# Editing a minibinder against Peptidase S24

The target is Peptidase S24 from a Holosporales bacterium.

Target sequence: MSDQNTPLFQSILSSSFVTKTGADSHQALDLNKLLMPHPITTFFVRVQSDAMICDNINKEDILIVDKSLTPKHNDIIIAILDGEQLVRRLIKEKDHIFLSSNGGKDLRPIEEDSDFSVWGVVTYIIHKVSS

Starting binder sequence: DEVDFFAFFRINKGQLEKVVASDSAEDLRLAIDGAEDFMRIGRGTEKYPAYRELRDRLLARLAEVEQ

All structures and outcomes here are computed rather than measured, with each effect judged at the predicted interface.

## The second helix and the N-terminal loop

Q: What do Ala31→Leu and Gly34→Gln do in the binder's second helix?

A: The mutant scores about level with the starting design, which remains the template, the best design so far and the basis for the next edits. Both side chains grow, but neither design can be placed reliably on the target, so there are no contacts to compare.

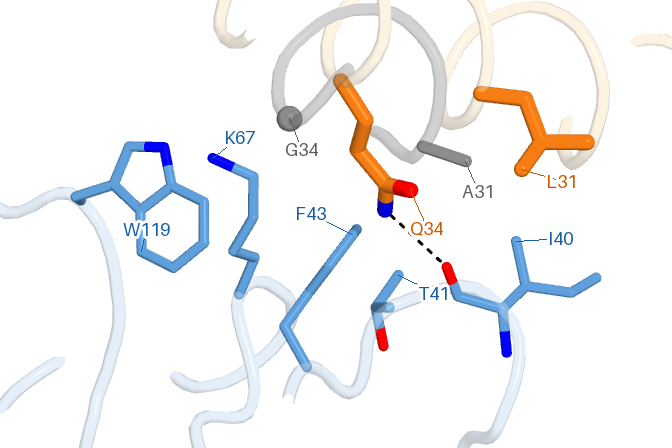
Ala31→Leu and Gly34→Gln near target Ile40, Phe43 and Trp119, with old side chains gray, new ones orange and target residues blue. Throughout, dashed lines are the polar contacts of just the one model drawn; some don't hold up in repeat predictions, and the text doesn't count them.

Q: How about Asp1→Gly in the binder's N-terminal loop, with Arg40→Glu in its second helix?

A: Computed binding is essentially unchanged, and the template stays. Gly1 only grazes target Gln48, Glu84 and Gln85, while binder Glu40 finds no lasting partner.

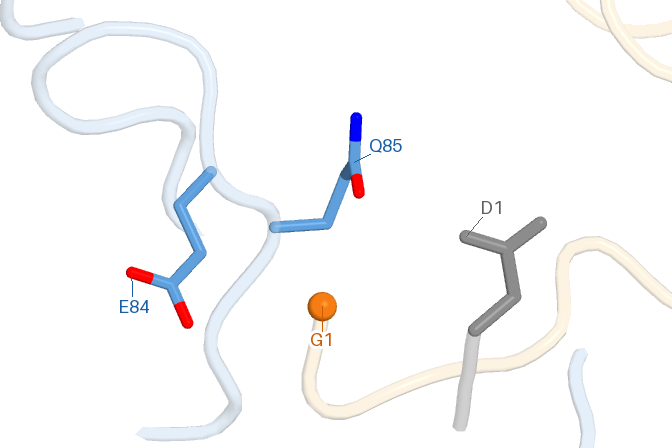
Asp1→Gly beside target Glu84 and Gln85, with the old binder overlaid on the new pose.

Q: What follows from Asp1→Ser together with Arg10→His in the first helix?

A: Computed binding goes up, and this mutant becomes the template. The binder now has a defined position. Its Ser1 hydrogen-bonds to target Gln85 and, through its backbone, to Glu84. His10 rests against target Met36 and Phe44 and hydrogen-bonds to the backbone of Pro39 and Thr42. Serine may suit this spot because it drops a negative charge near Glu84 while, unlike glycine, offering a polar side chain. Either edit could account for the gain.

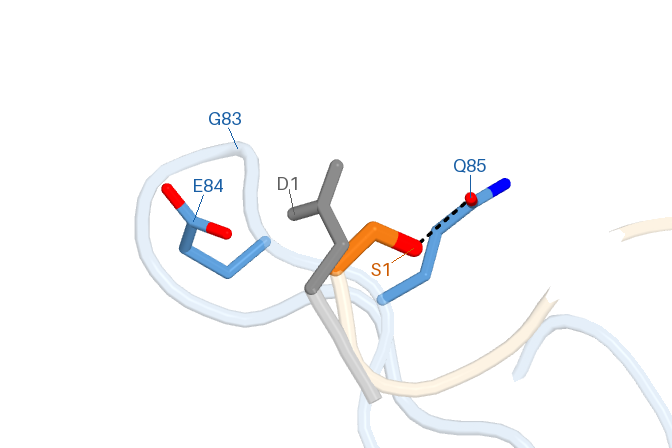
Asp1→Ser beside target Gly83, Glu84 and Gln85.

## The face of the target's strands

Q: How does the binder respond to Val3→Ala in the loop and Phe5→Arg in the first helix?

A: The mutant scores below the template and is set aside. In the template, both residues touch target Val45, and Phe5 also meets Gln85 and Trp119. The mutant has no dependable placement, plausibly because it shortens one nonpolar side chain and puts a charge in place of another on a largely hydrophobic surface.

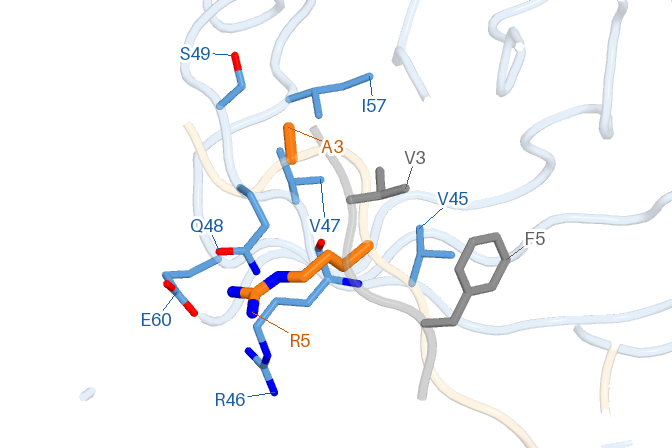
Val3→Ala and Phe5→Arg overlaid on the earlier pose, near target Val45, Arg46 and Gln48.

Q: What happens with Ala31→Val and Phe38→Met, both in the second helix?

A: The predicted effect is strongly positive, and both edits enter the template. The binder shifts on the target. Position 31 trades target Ile40 for Thr41 and Phe43, while position 38 moves from Phe43 to Gln85. Binder Phe8 gains target Phe43 and Trp119, and binder Ile11 gains Phe44, although binder Phe6 leaves Phe44, Val45 and Arg46. The benefit may come from this overall reseating, which brings Phe8 against the target's aromatic rings.

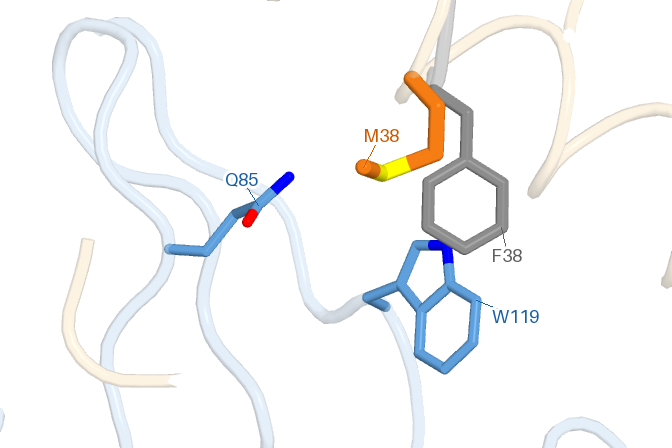
Phe38→Met near target Gln85 and Trp119, with the old binder overlaid on the new pose.

Q: And Asp27→Leu with Gly34→Tyr, along the same helix?

A: Computed binding drops sharply, so neither edit is kept. The template's Asp27 lies against target Ile40 and Thr41, and the backbone of its Gly34 hydrogen-bonds to target Trp119. The mutant's position is uncertain. A tyrosine ring may obstruct the close approach that glycine allows, though Leu27 could also contribute.

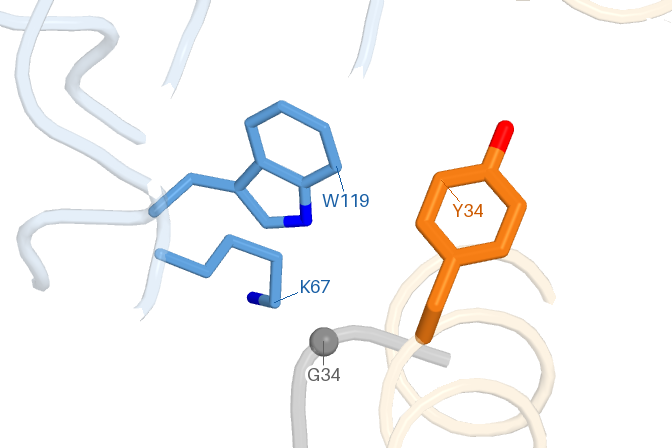
Gly34→Tyr near target Lys67 and Trp119.

## Around target Gln85 and Arg88

Q: What is the effect of Glu2→Asp in the loop and Phe5→Tyr in the first helix?

A: The calculation strongly disfavors the pair, and the template stands. Like Glu2, Asp2 makes backbone hydrogen bonds with target Gln48 and Gln85 and a salt bridge with Arg88. It also adds a hydrogen bond to Ser49 and packing against Val87. Tyr5, however, loses target Val45 and Trp119 and only brushes Gln85, while binder Asn12 and Gln15 lose hydrogen bonds to the target backbone. These contacts suggest that tyrosine's hydroxyl is the more likely problem.

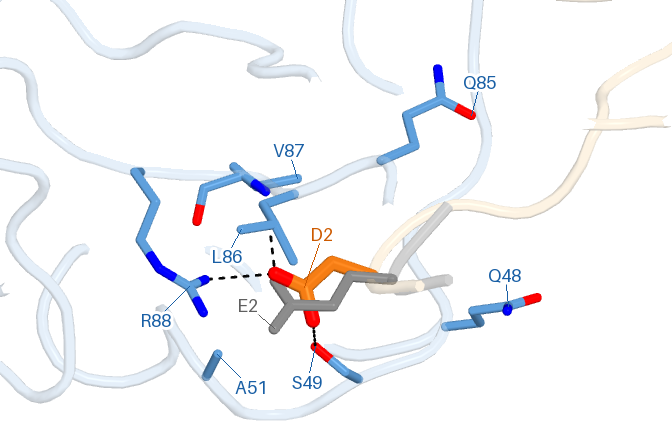
Glu2→Asp among target Gln48, Ser49, Val87 and Arg88.

Q: Where does Glu2→Thr, paired with Gly34→Phe in the second helix, leave the design?

A: It scores far below the template and is dropped. No reliable arrangement of the complex emerges. Threonine cannot supply Glu2's salt bridge to target Arg88, and phenylalanine puts a ring where the binder backbone approaches target Trp119. Either could be enough to unseat the binder.

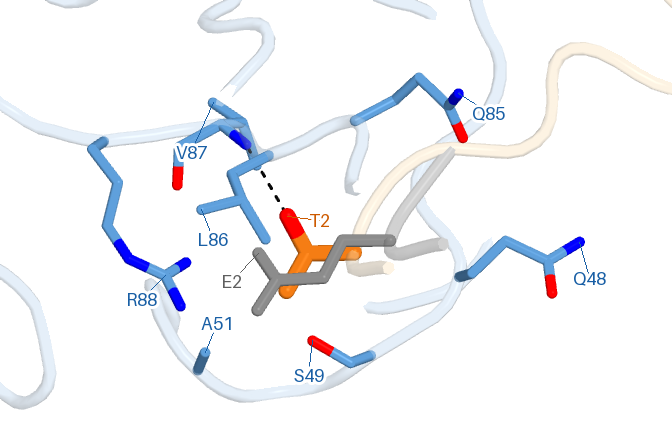
Glu2→Thr among target Ser49, Leu86 and Arg88.

Q: What comes of Lys18→Ile in the first helix and Ile41→Ser in the second?

A: The predicted effect is strongly negative, leaving the template unchanged. Binder Lys18 hardly reaches target Ile40, whereas binder Ile41 sits against target Ile80, Gly83 and Gln85. Exchanging that nonpolar bulk for a small polar serine seems the likelier reason the mutant has no settled position.

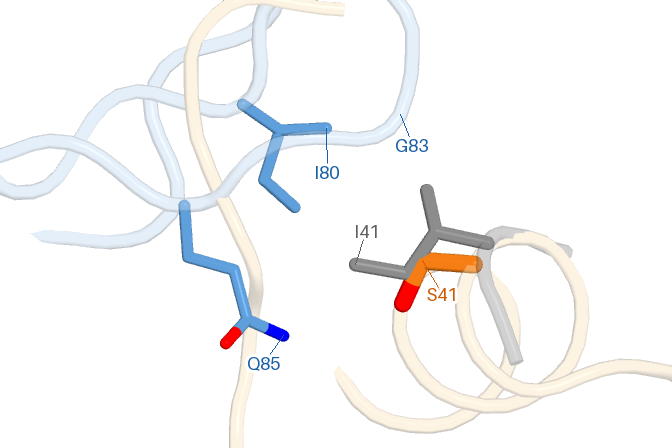
Ile41→Ser overlaid on the earlier pose, beside target Ile80, Gly83 and Gln85.

## Around target Phe43 and Trp119

Q: How do Phe5→Met and Phe8→Tyr fare in the first helix?

A: Computed binding goes down, and the edits are discarded. Tyr8 keeps Phe8's contacts with target Phe43 and Trp119, and binder Val3 gains target Gln85. Met5 still touches Gln85 but loses Val45 and Trp119, as Tyr5 does. This suggests that a plain phenyl ring fits position 5 better, though a cost from Tyr8 cannot be excluded.

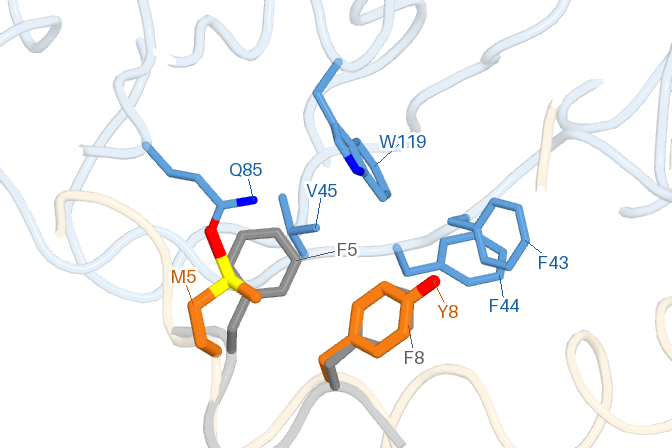
Phe5→Met and Phe8→Tyr near target Phe43, Val45, Gln85 and Trp119.

Q: What about Gln15→Leu in the first helix and Val31→Glu in the second?

A: This mutant is heavily disfavored by the calculation and is not carried forward. In the template, Gln15 hydrogen-bonds to the backbone of target Pro39 and Thr42 and lies against Phe43 and Phe44, while Val31 touches target Thr41 and Phe43. Leucine's side chain cannot make those bonds, and glutamate brings a charge to a nonpolar contact. Both may explain why the mutant cannot be placed with confidence.

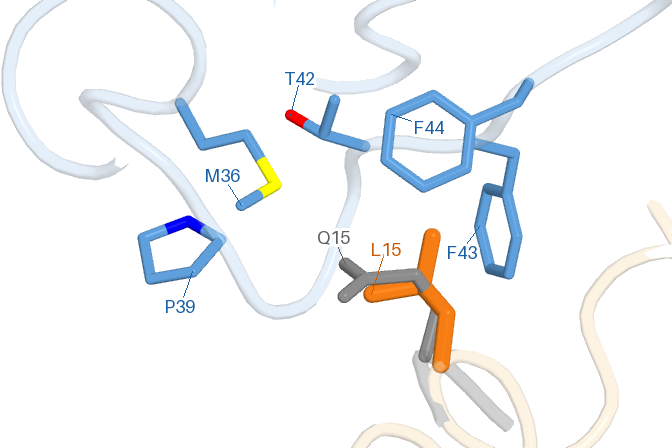
Gln15→Leu overlaid on the earlier pose, near target Pro39, Thr42, Phe43 and Phe44.

Q: How does Leu16→Val in the first helix combine with Leu30→Phe in the second?

A: Computed binding falls steeply, and the template holds. Its Leu16 contacts target Phe43, and its Leu30 contacts target Thr41 and Ser68, but the mutant finds no clear seat. Valine is shorter and less suited to a helix, and phenylalanine may crowd its neighbors. The two effects cannot be separated here.

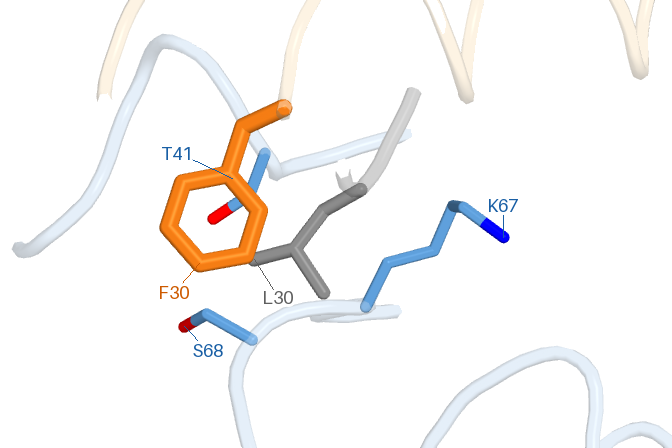
Leu30→Phe near target Thr41, Lys67 and Ser68.

## The edges and center of the interface

Q: What results from Glu2→Phe in the loop and Ile41→Thr in the second helix?

A: The mutant scores far below the template, which is retained. Its placement is unreliable. Phenylalanine removes the charge that pairs with target Arg88, and threonine offers less nonpolar surface to target Ile80. This echoes the mutants carrying Thr2 and Ser41, although none tests either position alone.

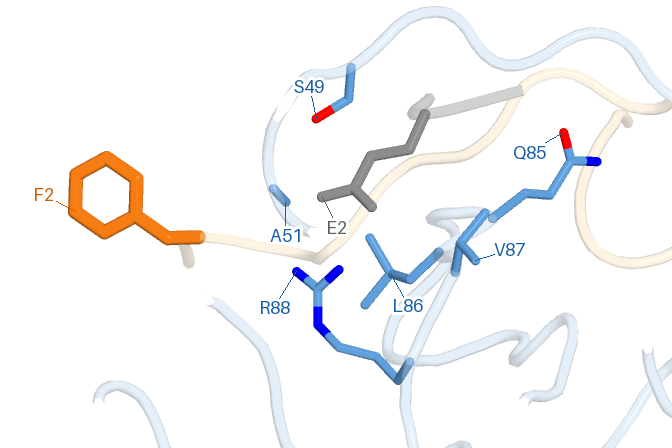
Glu2→Phe overlaid on the earlier pose, near target Ser49, Leu86 and Arg88.

Q: What do Ile11→Leu and Leu16→Phe do in the first helix?

A: The calculation favors them, and the mutant becomes the template. Where Ile11 touches target Phe44, Leu11 also reaches Val45 and Ile62. Phe16 keeps the contact with target Phe43, now between aromatic side chains, and binder Val3 gains target Gln85. A closer hydrophobic fit is a reasonable explanation, and either edit may supply it.

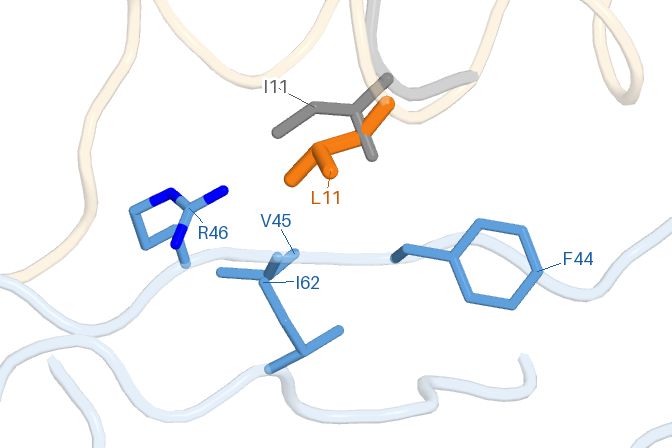
Ile11→Leu beside target Phe44, Val45, Arg46 and Ile62.

Q: What happens when Val31→Ala and Met38→Phe restore the starting residues of the second helix?

A: The predicted effect is large and negative, so Val31 and Met38 stay. The binder shifts again, with Ala31 moving to target Ile40 and Phe38 to target Phe43 and Trp119. Binder Phe8 loses Phe43, Val45 and Trp119, and new contacts from binder Leu28 and Asp37 evidently do not compensate. Phe38 may compete with Phe8 for the same aromatic patch, though position 31 changes alongside it in both directions.

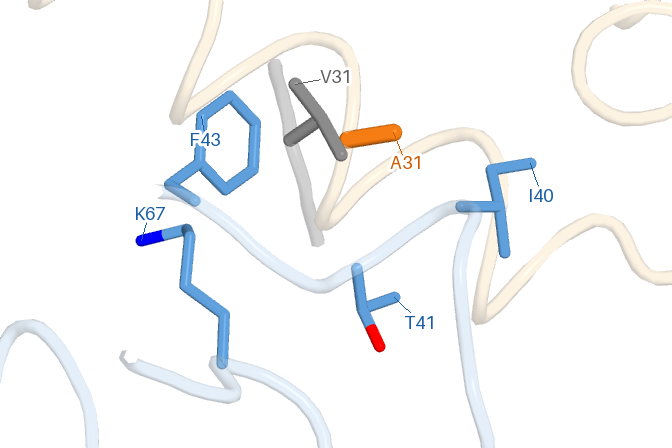
Val31→Ala near target Ile40, Thr41 and Phe43.

Q: How does Glu2→Asp in the loop fare with Asp27→Glu in the second helix?

A: The mutant scores above the template and replaces it. Asp2 keeps the salt bridge to target Arg88 and again adds a hydrogen bond to Ser49 and packing against Val87. Glu27 touches target Ile40 and Thr41, as Asp27 does. The backbones of binder Ser1 and Val3 gain hydrogen bonds to target Gln48, and binder Phe8 gains Phe44. Meanwhile binder Leu11 loses target Phe44, Val31 loses target Thr41, and Arg40 loses a salt bridge to target Asp115.

The shorter acid may draw the loop closer, although Glu27 could share the credit. The result also strengthens the inference that Tyr5 is what harms the earlier Asp2 mutant.

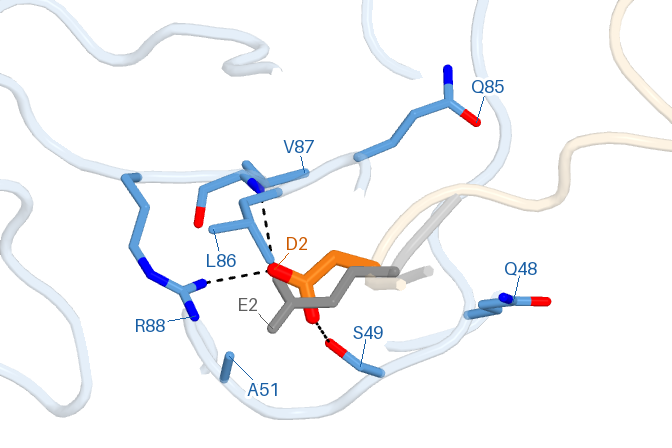
Glu2→Asp among target Gln48, Ser49, Gln85, Val87 and Arg88.

## The interface as a whole

The best design carries Asp1→Ser, Glu2→Asp, Arg10→His, Ile11→Leu, Leu16→Phe, Asp27→Glu, Ala31→Val and Phe38→Met. It scores far above the starting design, and its interface is predicted with confidence.

Final binder sequence: SDVDFFAFFHLNKGQFEKVVASDSAEELRLVIDGAEDMMRIGRGTEKYPAYRELRDRLLARLAEVEQ

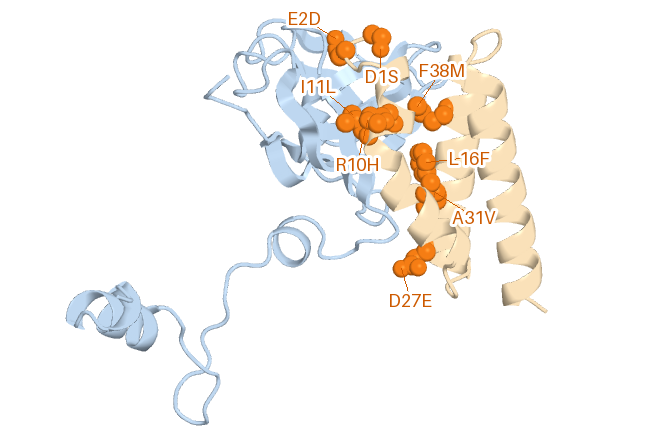
The final complex, with the target pale blue, the binder pale orange and side chains that differ from the start as orange spheres.

The predictions favor a hydrophobic center held between polar anchors. Binder Val3, Phe8, Leu11, Phe16 and Val31 cover the patch around target Phe43, Phe44, Val45 and Trp119, and binder Ile41 extends the nonpolar contact to target Ile80. One anchor is the binder's first four residues, whose backbone hydrogen-bonds to target Arg46, Gln48, Glu84 and Gln85, with an acid at position 2 pairing with target Arg88. The other is the amide side chains of binder Asn12 and Gln15, which bond to the target backbone at Pro39, Thr42 and Phe44.

The calculation also favors glycine at binder position 34, valine at 31 together with methionine at 38, and phenylalanine at 5, although Phe5 and Met38 are not among the final design's main contacts. It disfavors mutants that remove the acid at 2 or the amide at 15, put rings at 34 or 38, or place polar or charged groups at 5, 31 or 41. Because every mutant pairs two edits, these preferences for single positions remain inferences.